Side-chain changes in a nanobody designed against a DUF1330 protein

The target was a DUF1330 domain-containing protein from Actinomycetota, possibly one domain of the full protein.

Target sequence: MATLVVLSTPRVGEEEALQTYVQQVMPLLVGAGGTVVKRVGITDVVAGSPGPGFVFVMDFEKVTTIQDVFRSPAYAALIPVRDRGFERMEILITEDLPSTGG

Starting nanobody, numbered sequentially like the target: QVQLQESGGGLVQAGGSLRLSCAASGSISGIYGMGWYRQAPGKQRELVAHSRSGGGTLYADSVKGRFTISRDNAKNTVYLQMNSLKPEDTAVYYCNARKEISQMAAIDYWGQGTQVTVSS

In silico complex, binder last:
Amino acid sequence: MATLVVLSTPRVGEEEALQTYVQQVMPLLVGAGGTVVKRVGITDVVAGSPGPGFVFVMDFEKVTTIQDVFRSPAYAALIPVRDRGFERMEILITEDLPSTGG
Amino acid sequence: QVQLQESGGGLVQAGGSLRLSCAASGSISGIYGMGWYRQAPGKQRELVAHSRSGGGTLYADSVKGRFTISRDNAKNTVYLQMNSLKPEDTAVYYCNARKEISQMAAIDYWGQGTQVTVSS
């Protein structure tokens, strides 16, 4: 089991580019078997640098599945509109830690 | 874009009341929450009260029972009724609106802030 975590800060005034990116990247992620787990907005930052504004979480079968999406030519074509629509984006590919009780 | 216009701040004696208003304008479709944060000098901005579409409200523990958030959906306006004010409530109060831009992105809009000063 692998999990995609995206922390993002939208660029104010660039809502059309933001919407275009999301409309085009979601079919790539869902088509690769991703399932949306959580969509949350950040309300408070308790410690650390200013937060990203929004957190998006998706589960996938394998890490390599996620890697293949983000390494694809289809994704590469979206990078310009991503960078126009978002001031900052951190895209994190993660895997489950071993179970301790199991 | 969303623009937020705040009003209602000022100087008040302890025990007094103020009512803050914040009107949202512009591209307001997709706003799913509006509310108030505050920041005192030398402190981090903190949540005061937030009202969500679907009826949920959230208050900081320090203001529960004294402050009431309400909305006028026809005017896209949120209000903060502040009663039993204390010197500790002195801060700049910021209106906040949260808007869903897409299913995987939301954005916060902030007002300019309005000063509330509570004298003893």
């Amino acid at each position: 089991m692998a999990t995609l975590v995206v922390l993002s800060t939208p660029r104010v005034g660039e809502e059309e580019a933001l919407q275009t990116y999301v409309q085009q990247v979601m079919p790539l992620l869902v088509g690769a078997g991703g399932t949306v787990v959580k969509r949350v907005g950040i309300t408070d930052v308790v410690a650390g640098s200013p937060g990203p504004g929004f957190v998006f979480v998706m589960d996938f079968e394998k890490v390599t599945t996620i890697q293949d999406v983000f390494r694809s030519p289809a994704y590469a074509a979206l990078i310009p509109v991503r960078d126009r629509g978002f001031e900052r984006m951190e895209i994190l590919i993660t895997e489950d830690l071993p179970s301790t009780g199991g | 874009q969303v623009q937020l216009q705040e009003s209602g701040g000022g100087l008040v004696q302890a025990g007094g009341s103020l009512r803050l208003s914040c009107a949202a304008s512009g591209s307001i479709s997709g706003i799913y929450g509006m509310g108030w944060y505050r920041q005192a000098p030398g402190k981090q901005r903190e949540l005061v009260a937030h009202s969500r579409s679907g009826g949920g409200t959230l208050y900081a523990d320090s203001v529960k029972g004294r402050f009431t958030i309400s909305r006028d959906n026809a005017k896209n306006t949120v209000y903060l009724q502040m009663n039993s004010l204390k010197p500790e409530d002195t801060a700049v109060y910021y209106c906040n609106a949260r808007k869903e831009i897409s299913q995987m992105a939301a954005i916060d809009y902030w007002g300019q802030g309005t000063q509330v000063t509570v004298s003893s």

All structures and binding effects described here were predicted by computer, and none is a laboratory result.

The first variant changed the binder's isoleucine 101 to tyrosine, in CDR3. The starting design had no reliable placement on the target, so the isoleucine had no assignable contacts. Predicted binding was essentially unchanged. Tyr101 lay against the target's helical Glu15, Leu18 and Gln19, where the ring apparently fitted without adding an advantage, and the change was not kept.

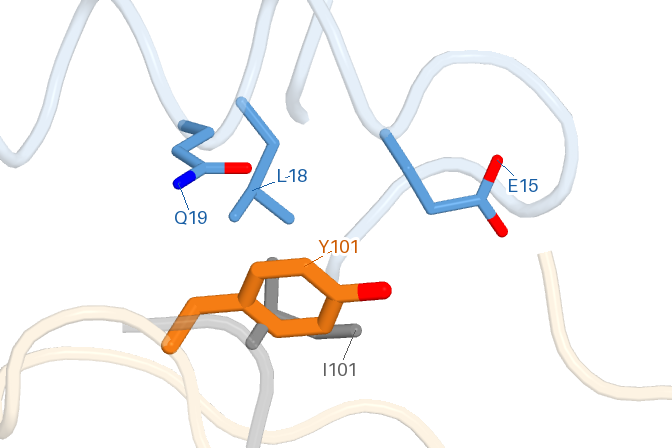
Isoleucine 101 to tyrosine beside target Glu15, Leu18 and Gln19, with the old side chain gray, the new one orange and target residues blue. Each close-up shows one of several predicted models, with close polar atoms joined by dashes; the text counts only contacts that most of the models share.

In CDR2, the binder's arginine 52, likewise without assignable contacts, was changed to phenylalanine. This produced a predicted gain, and the variant became the working design. Phe52 rested on Thr43 in a target loop. A rigid ring may cover the threonine's methyl group better than a flexible, charged chain can.

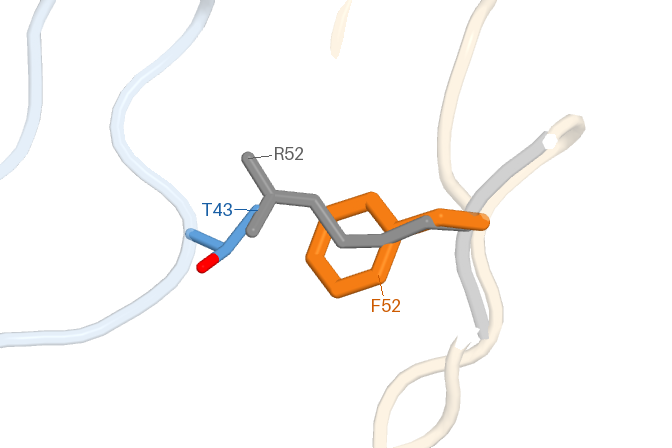
Arginine 52 to phenylalanine near target Thr43, with the old binder superimposed on the new pose.

Three binder changes came next: serine 29 to phenylalanine in CDR1, and glutamine 103 to methionine and isoleucine 107 to methionine in CDR3. Ser29 had no consistent partner, Gln103 touched target Arg39, and Ile107 touched target Pro10 and Glu15. The predicted effect was strongly negative, and the set was discarded. The variant could not be placed reliably, and the responsible change could not be identified.

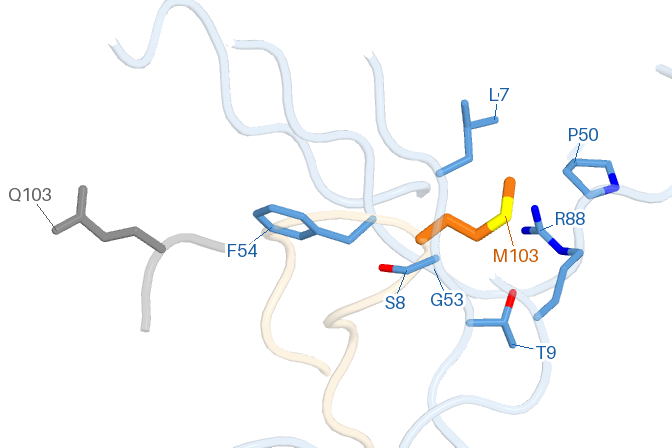
Glutamine 103 to methionine, overlaid on the earlier pose, with target residues including Pro50, Gly53 and Phe54.

The binder's alanine 105, a CDR3 residue in contact with target Phe86, was changed to leucine. A large predicted loss followed, so alanine stayed. No dependable pose remained, which suggested that this site had room for a methyl group but not for a larger, branched chain.

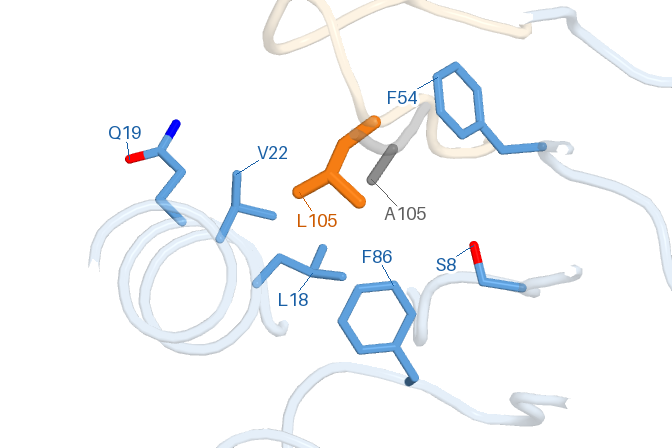
Alanine 105 to leucine, with target residues including Leu18, Val22, Phe54 and Phe86.

Another variant paired the binder's tyrosine 32 to glutamine, in CDR1, with tyrosine 109 to lysine, in CDR3. Tyr32 lay on target Gly41, while Tyr109 both leaned on target Glu15 and hydrogen-bonded to it. The variant was expected to be a much weaker binder and was dropped. Its position on the target became uncertain. Lysine can in principle pair with glutamate, but any such attraction apparently did not offset the removal of the two rings.

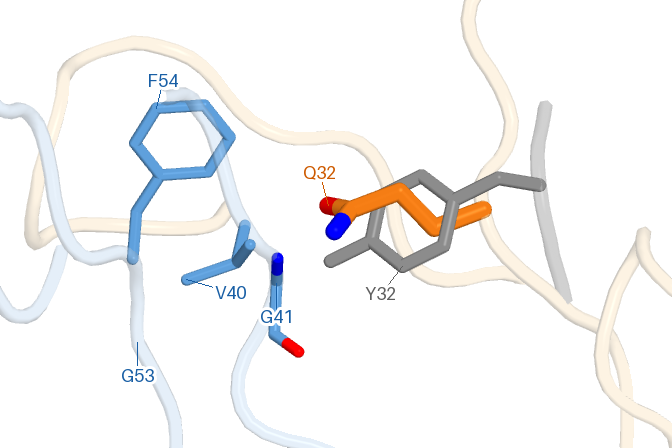
Tyrosine 32 to glutamine, overlaid on the earlier pose, with target Val40, Gly41, Gly53 and Phe54.

The binder's isoleucine 28 to threonine, in CDR1, was combined with serine 102 to alanine, in CDR3. Ile28 made no lasting contact, and Ser102 touched Val22 on the target helix. The pair was predicted to boost binding and entered the working design. Thr28 also lacked a partner, while Ala102 stayed on Val22. Removing a hydroxyl beside a nonpolar valine could have helped, although the two changes were not separated.

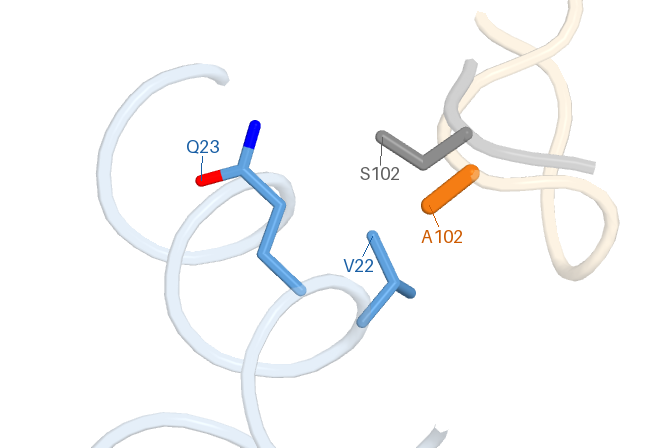
Serine 102 to alanine beside target Val22 and Gln23.

The next variant carried glycine 56 to serine in the binder's CDR2, together with glutamine 103 to tryptophan and isoleucine 107 to methionine. Gly56 had no regular contact, Gln103 touched target Arg39, and Ile107 sat against target Pro10, Glu15 and Leu18. The result was a predicted loss, and none was retained. Ser56 found no partner. Trp103 lay on target Val36 and Arg39, with a backbone hydrogen bond to the latter, while Met107 kept Pro10 and Glu15 but lost Leu18. Branched isoleucine may fill that site better, though the other changes could also have been responsible.

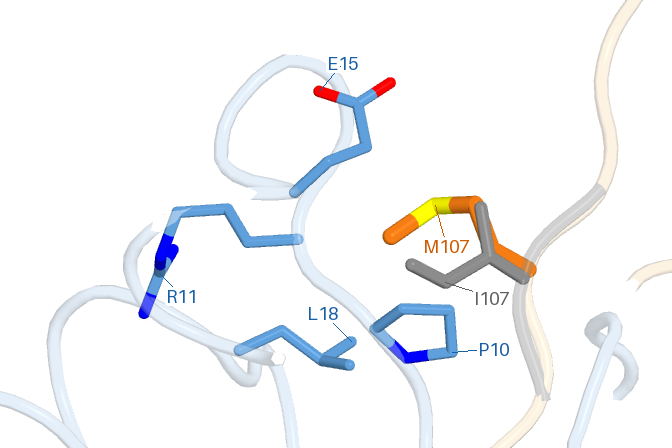
Isoleucine 107 to methionine among target Pro10, Arg11, Glu15 and Leu18.

The binder's glutamine 103, still against target Arg39, was then changed to phenylalanine on its own. This was predicted to diminish binding sharply, and it was not adopted. The complex no longer had a well-defined arrangement. With the rest of this design unchanged, a stiff ring may have been hard to fit where the flexible, polar glutamine had been.

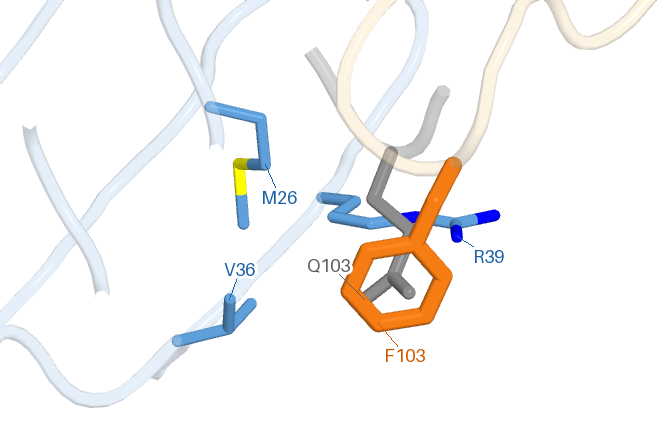
Glutamine 103 to phenylalanine near target Met26, Val36 and Arg39.

Glutamine 103 to phenylalanine was also combined with two changes in the binder's CDR2, histidine 50 to arginine and glycine 54 to aspartate. Of the old residues, only Gln103 had a consistent partner, target Arg39. This variant was expected to be a stronger binder and became the working design. Arg50 reached target Thr43, Asp54 made no stable contact, and Phe103 only grazed target Val22.

The binder also shifted, and its framework formed hydrogen bonds with a target loop: Tyr37 to the backbone of Thr43, Gln44 to the backbone of Gly48, and the Leu47 backbone to Asp44. Binder Phe52, Glu100 and Ala102 lost their contacts with target Thr43, Phe54 and Val22, respectively. The new placement may have both supplied the benefit and made room for a phenylalanine that had been unfavorable alone.

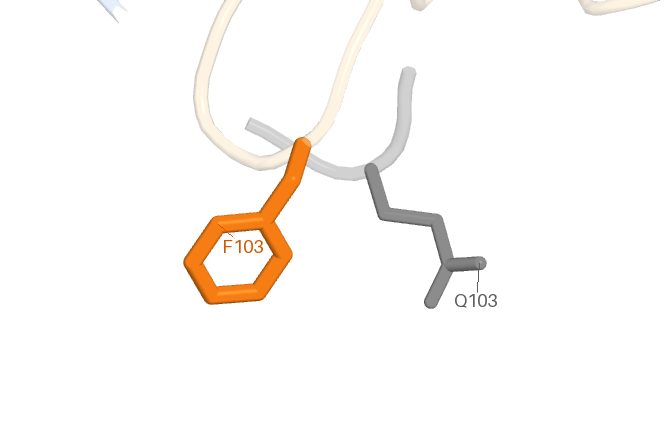
Glutamine 103 to phenylalanine, with the old binder superimposed on the new pose and no target residue close enough to draw.

Two binder positions were then reverted, arginine 50 to histidine and alanine 102 to serine. Arg50 had been touching target Thr43, and Ala102 target Gln19. The predicted effect was negative, so the working design stood. His50 had no partner, Ser102 lay on target Val22, and the pose moved. Binder Arg98 and Phe103 gained contacts with target Thr43 and Met26, and the Ile101 backbone bonded to target Gln19, but framework Gln44 and Leu47 lost their hold on target Gly48 and Asp44. Arginine's longer reach may have helped keep the framework on that loop, although the serine could also have contributed.

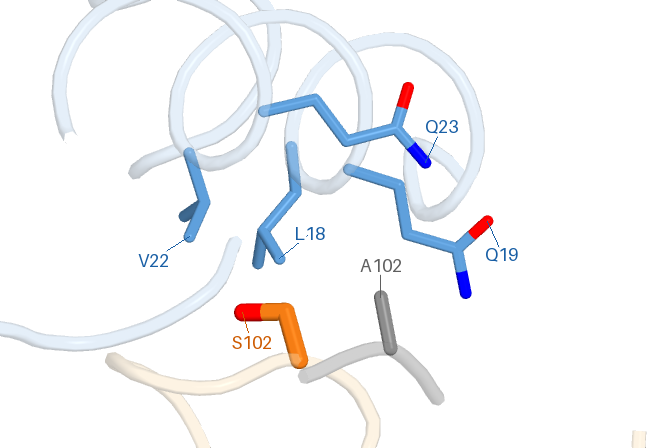
Alanine 102 to serine beside target Leu18, Gln19, Val22 and Gln23.

The binder's threonine 57, a CDR2 residue with no persistent target contact, was changed to isoleucine. A predicted gain resulted, and the change was carried forward. Ile57 had no persistent contact either, so the interface did not explain the result.

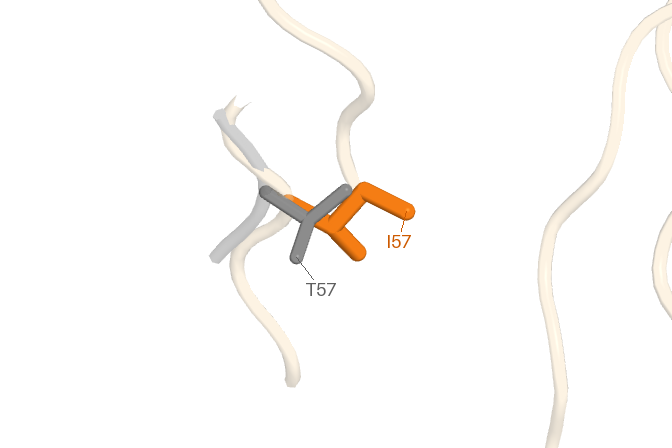
Threonine 57 to isoleucine, with no target residue close enough to draw.

In CDR3, the binder's arginine 98 was changed to glutamate. The arginine lay across target Gly41 and Phe54 and hydrogen-bonded to the backbone of target Ile42. The variant was expected to be a far weaker binder and was set aside. It had no trustworthy pose. Glutamate is shorter and cannot donate a hydrogen bond to a backbone carbonyl, so it probably could neither reach nor bond as arginine did.

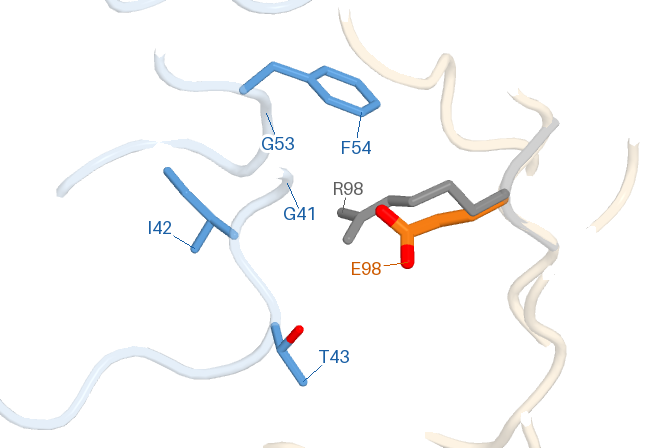
Arginine 98 to glutamate, overlaid on the earlier pose, with target Gly41, Ile42, Thr43, Gly53 and Phe54.

Arginine 98 to lysine altered the same binder residue, with the same starting contacts, while preserving its charge. This gave a large predicted loss, and arginine was retained. Lys98 still bonded to the target's Ile42 backbone but no longer covered Gly41 or Phe54. As the pose shifted, binder Ile101, Phe103 and Met104 picked up target Gln19, Arg39 and Val22, while binder Tyr37, Leu47 and Met104 lost their interactions with the target's Thr43 backbone, Asp44 and Val36. Positive charge therefore seemed insufficient without arginine's broad, flat guanidinium group.

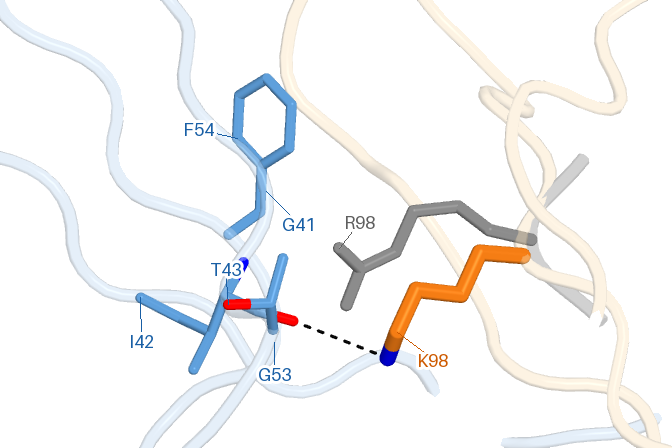
Arginine 98 to lysine, with target Gly41, Ile42, Thr43, Gly53 and Phe54.

The binder's tyrosine 32, by now only brushing target Phe54, was changed to leucine. The change was predicted to boost binding and joined the working design. Leu32 had no steady partner, but binder Ala105 gained contact with target Leu18. Leucine may have acted indirectly, letting CDR3 settle against the helix. A ring was thus dispensable here, though this did not show which change had caused the earlier predicted loss with Gln32 and Lys109.

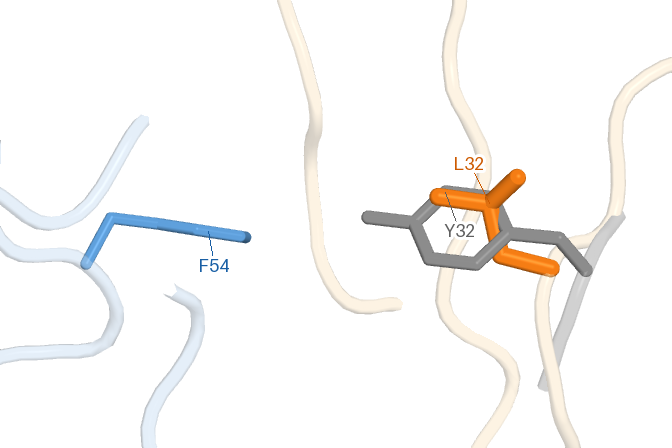
Tyrosine 32 to leucine near target Phe54.

A further variant changed the binder's arginine 98 to leucine, alanine 106 to isoleucine and tyrosine 109 to phenylalanine, all in CDR3. Arg98 bonded to the backbone of target Gly41 and Ile42 and covered Gly41 and Phe54. Ala106 also touched target Phe54, and Tyr109 lay on target Val12 and Glu15, hydrogen-bonding to the latter. The predicted effect was heavily negative, and the set was rejected. No reliable placement was found. The changes removed hydrogen-bonding groups and added bulk beside target Phe54, and given the other variants at position 98, losing the arginine may have been enough.

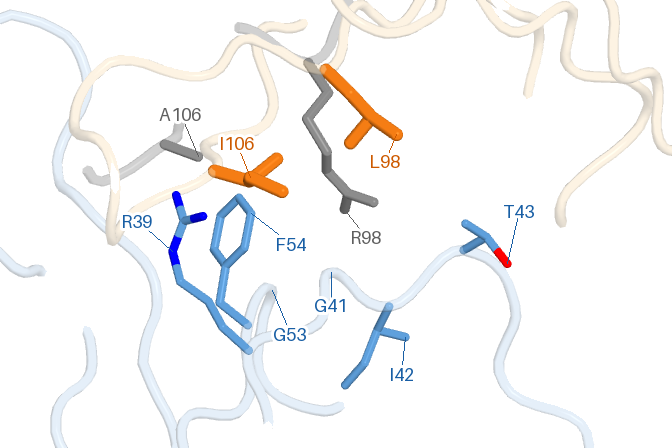
Arginine 98 to leucine and alanine 106 to isoleucine, overlaid on the earlier pose, with target residues including Arg39, Gly41, Ile42 and Phe54.

The binder's arginine 98, with those same contacts, was next changed to asparagine alone. This was predicted to diminish binding greatly and was not kept. The binder again lacked a settled position. Asparagine can donate hydrogen bonds, but it was probably too short to reach the target backbone while also covering Phe54.

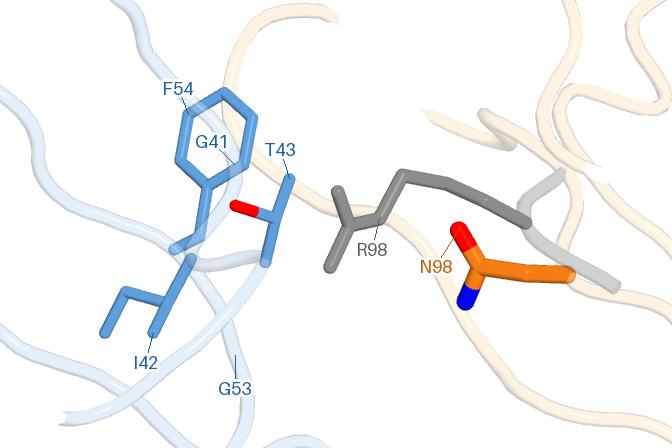
Arginine 98 to asparagine, with target Gly41, Ile42, Thr43, Gly53 and Phe54.

In CDR2, the binder's arginine 50 to glutamate was paired with phenylalanine 52 to alanine. Both old residues were then touching target Thr43. The variant was expected to be a much weaker binder, leaving the working design as it was. Its pose could not be established. The smaller side chains probably left Thr43 uncovered, and glutamate may have been repelled by the adjacent target Asp44, but neither change was tested alone.

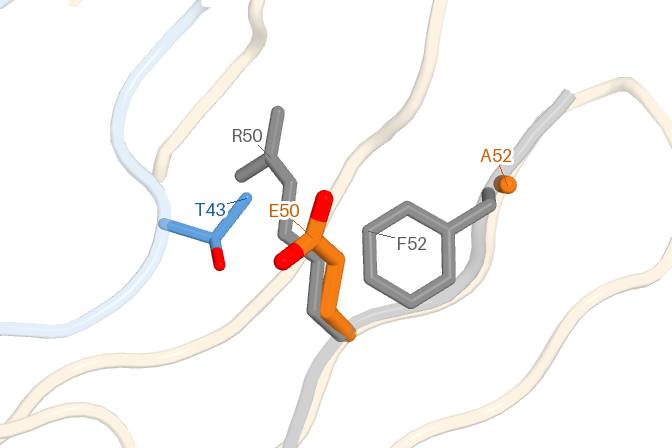
Arginine 50 to glutamate and phenylalanine 52 to alanine, overlaid on the earlier pose, with target Thr43.

The best design overall was the one completed by tyrosine 32 to leucine, which also carried Thr28, Arg50, Phe52, Asp54, Ile57, Ala102 and Phe103. It was expected to be a far stronger binder than the starting nanobody, and its modelled interface was well defined.

Final sequence: QVQLQESGGGLVQAGGSLRLSCAASGSTSGILGMGWYRQAPGKQRELVARSFSDGGILYADSVKGRFTISRDNAKNTVYLQMNSLKPEDTAVYYCNARKEIAFMAAIDYWGQGTQVTVSS

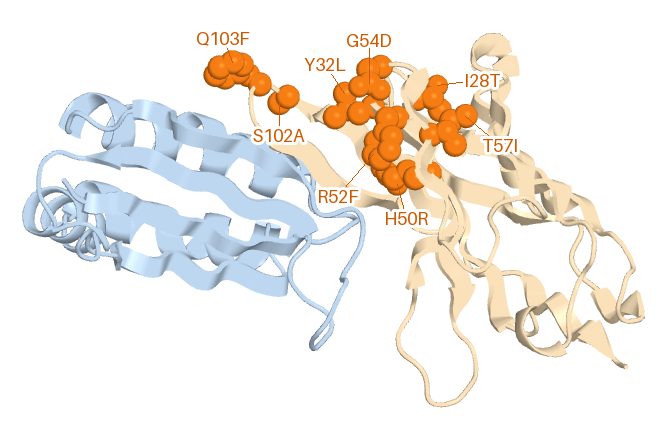
The final complex, with the target pale blue, the binder pale orange and side chains that differ from the start as orange spheres.

Overall, the predictions favored a binder whose CDR3 spanned the target's helix and strands while CDR2 and the framework held the loop from Thr43 to Pro50. The clearest requirement was arginine at binder position 98, bonding to the backbone of target Gly41 and Ile42 and covering Phe54. Large side chains, Arg50 and Phe52, were favored at target Thr43, with framework Tyr37, Gln44 and Leu47 along the same loop. Against the helix, the favored binder residues were small alanines at 102 and 105, nonpolar isoleucines at 101 and 107, and a tyrosine at 109 bonded to target Glu15, although the evidence for 102, 107 and 109 came from combined changes and tyrosine did about as well at 101. Binder Glu100 formed a salt bridge with target Arg39, and binder Met104 lay among target Met26, Val36, Arg39 and Phe56, but neither was varied. The predictions argued against replacing the binder's Arg98, even with lysine, enlarging Ala105, shortening positions 50 and 52 together, or introducing Phe103 without the accompanying CDR2 changes.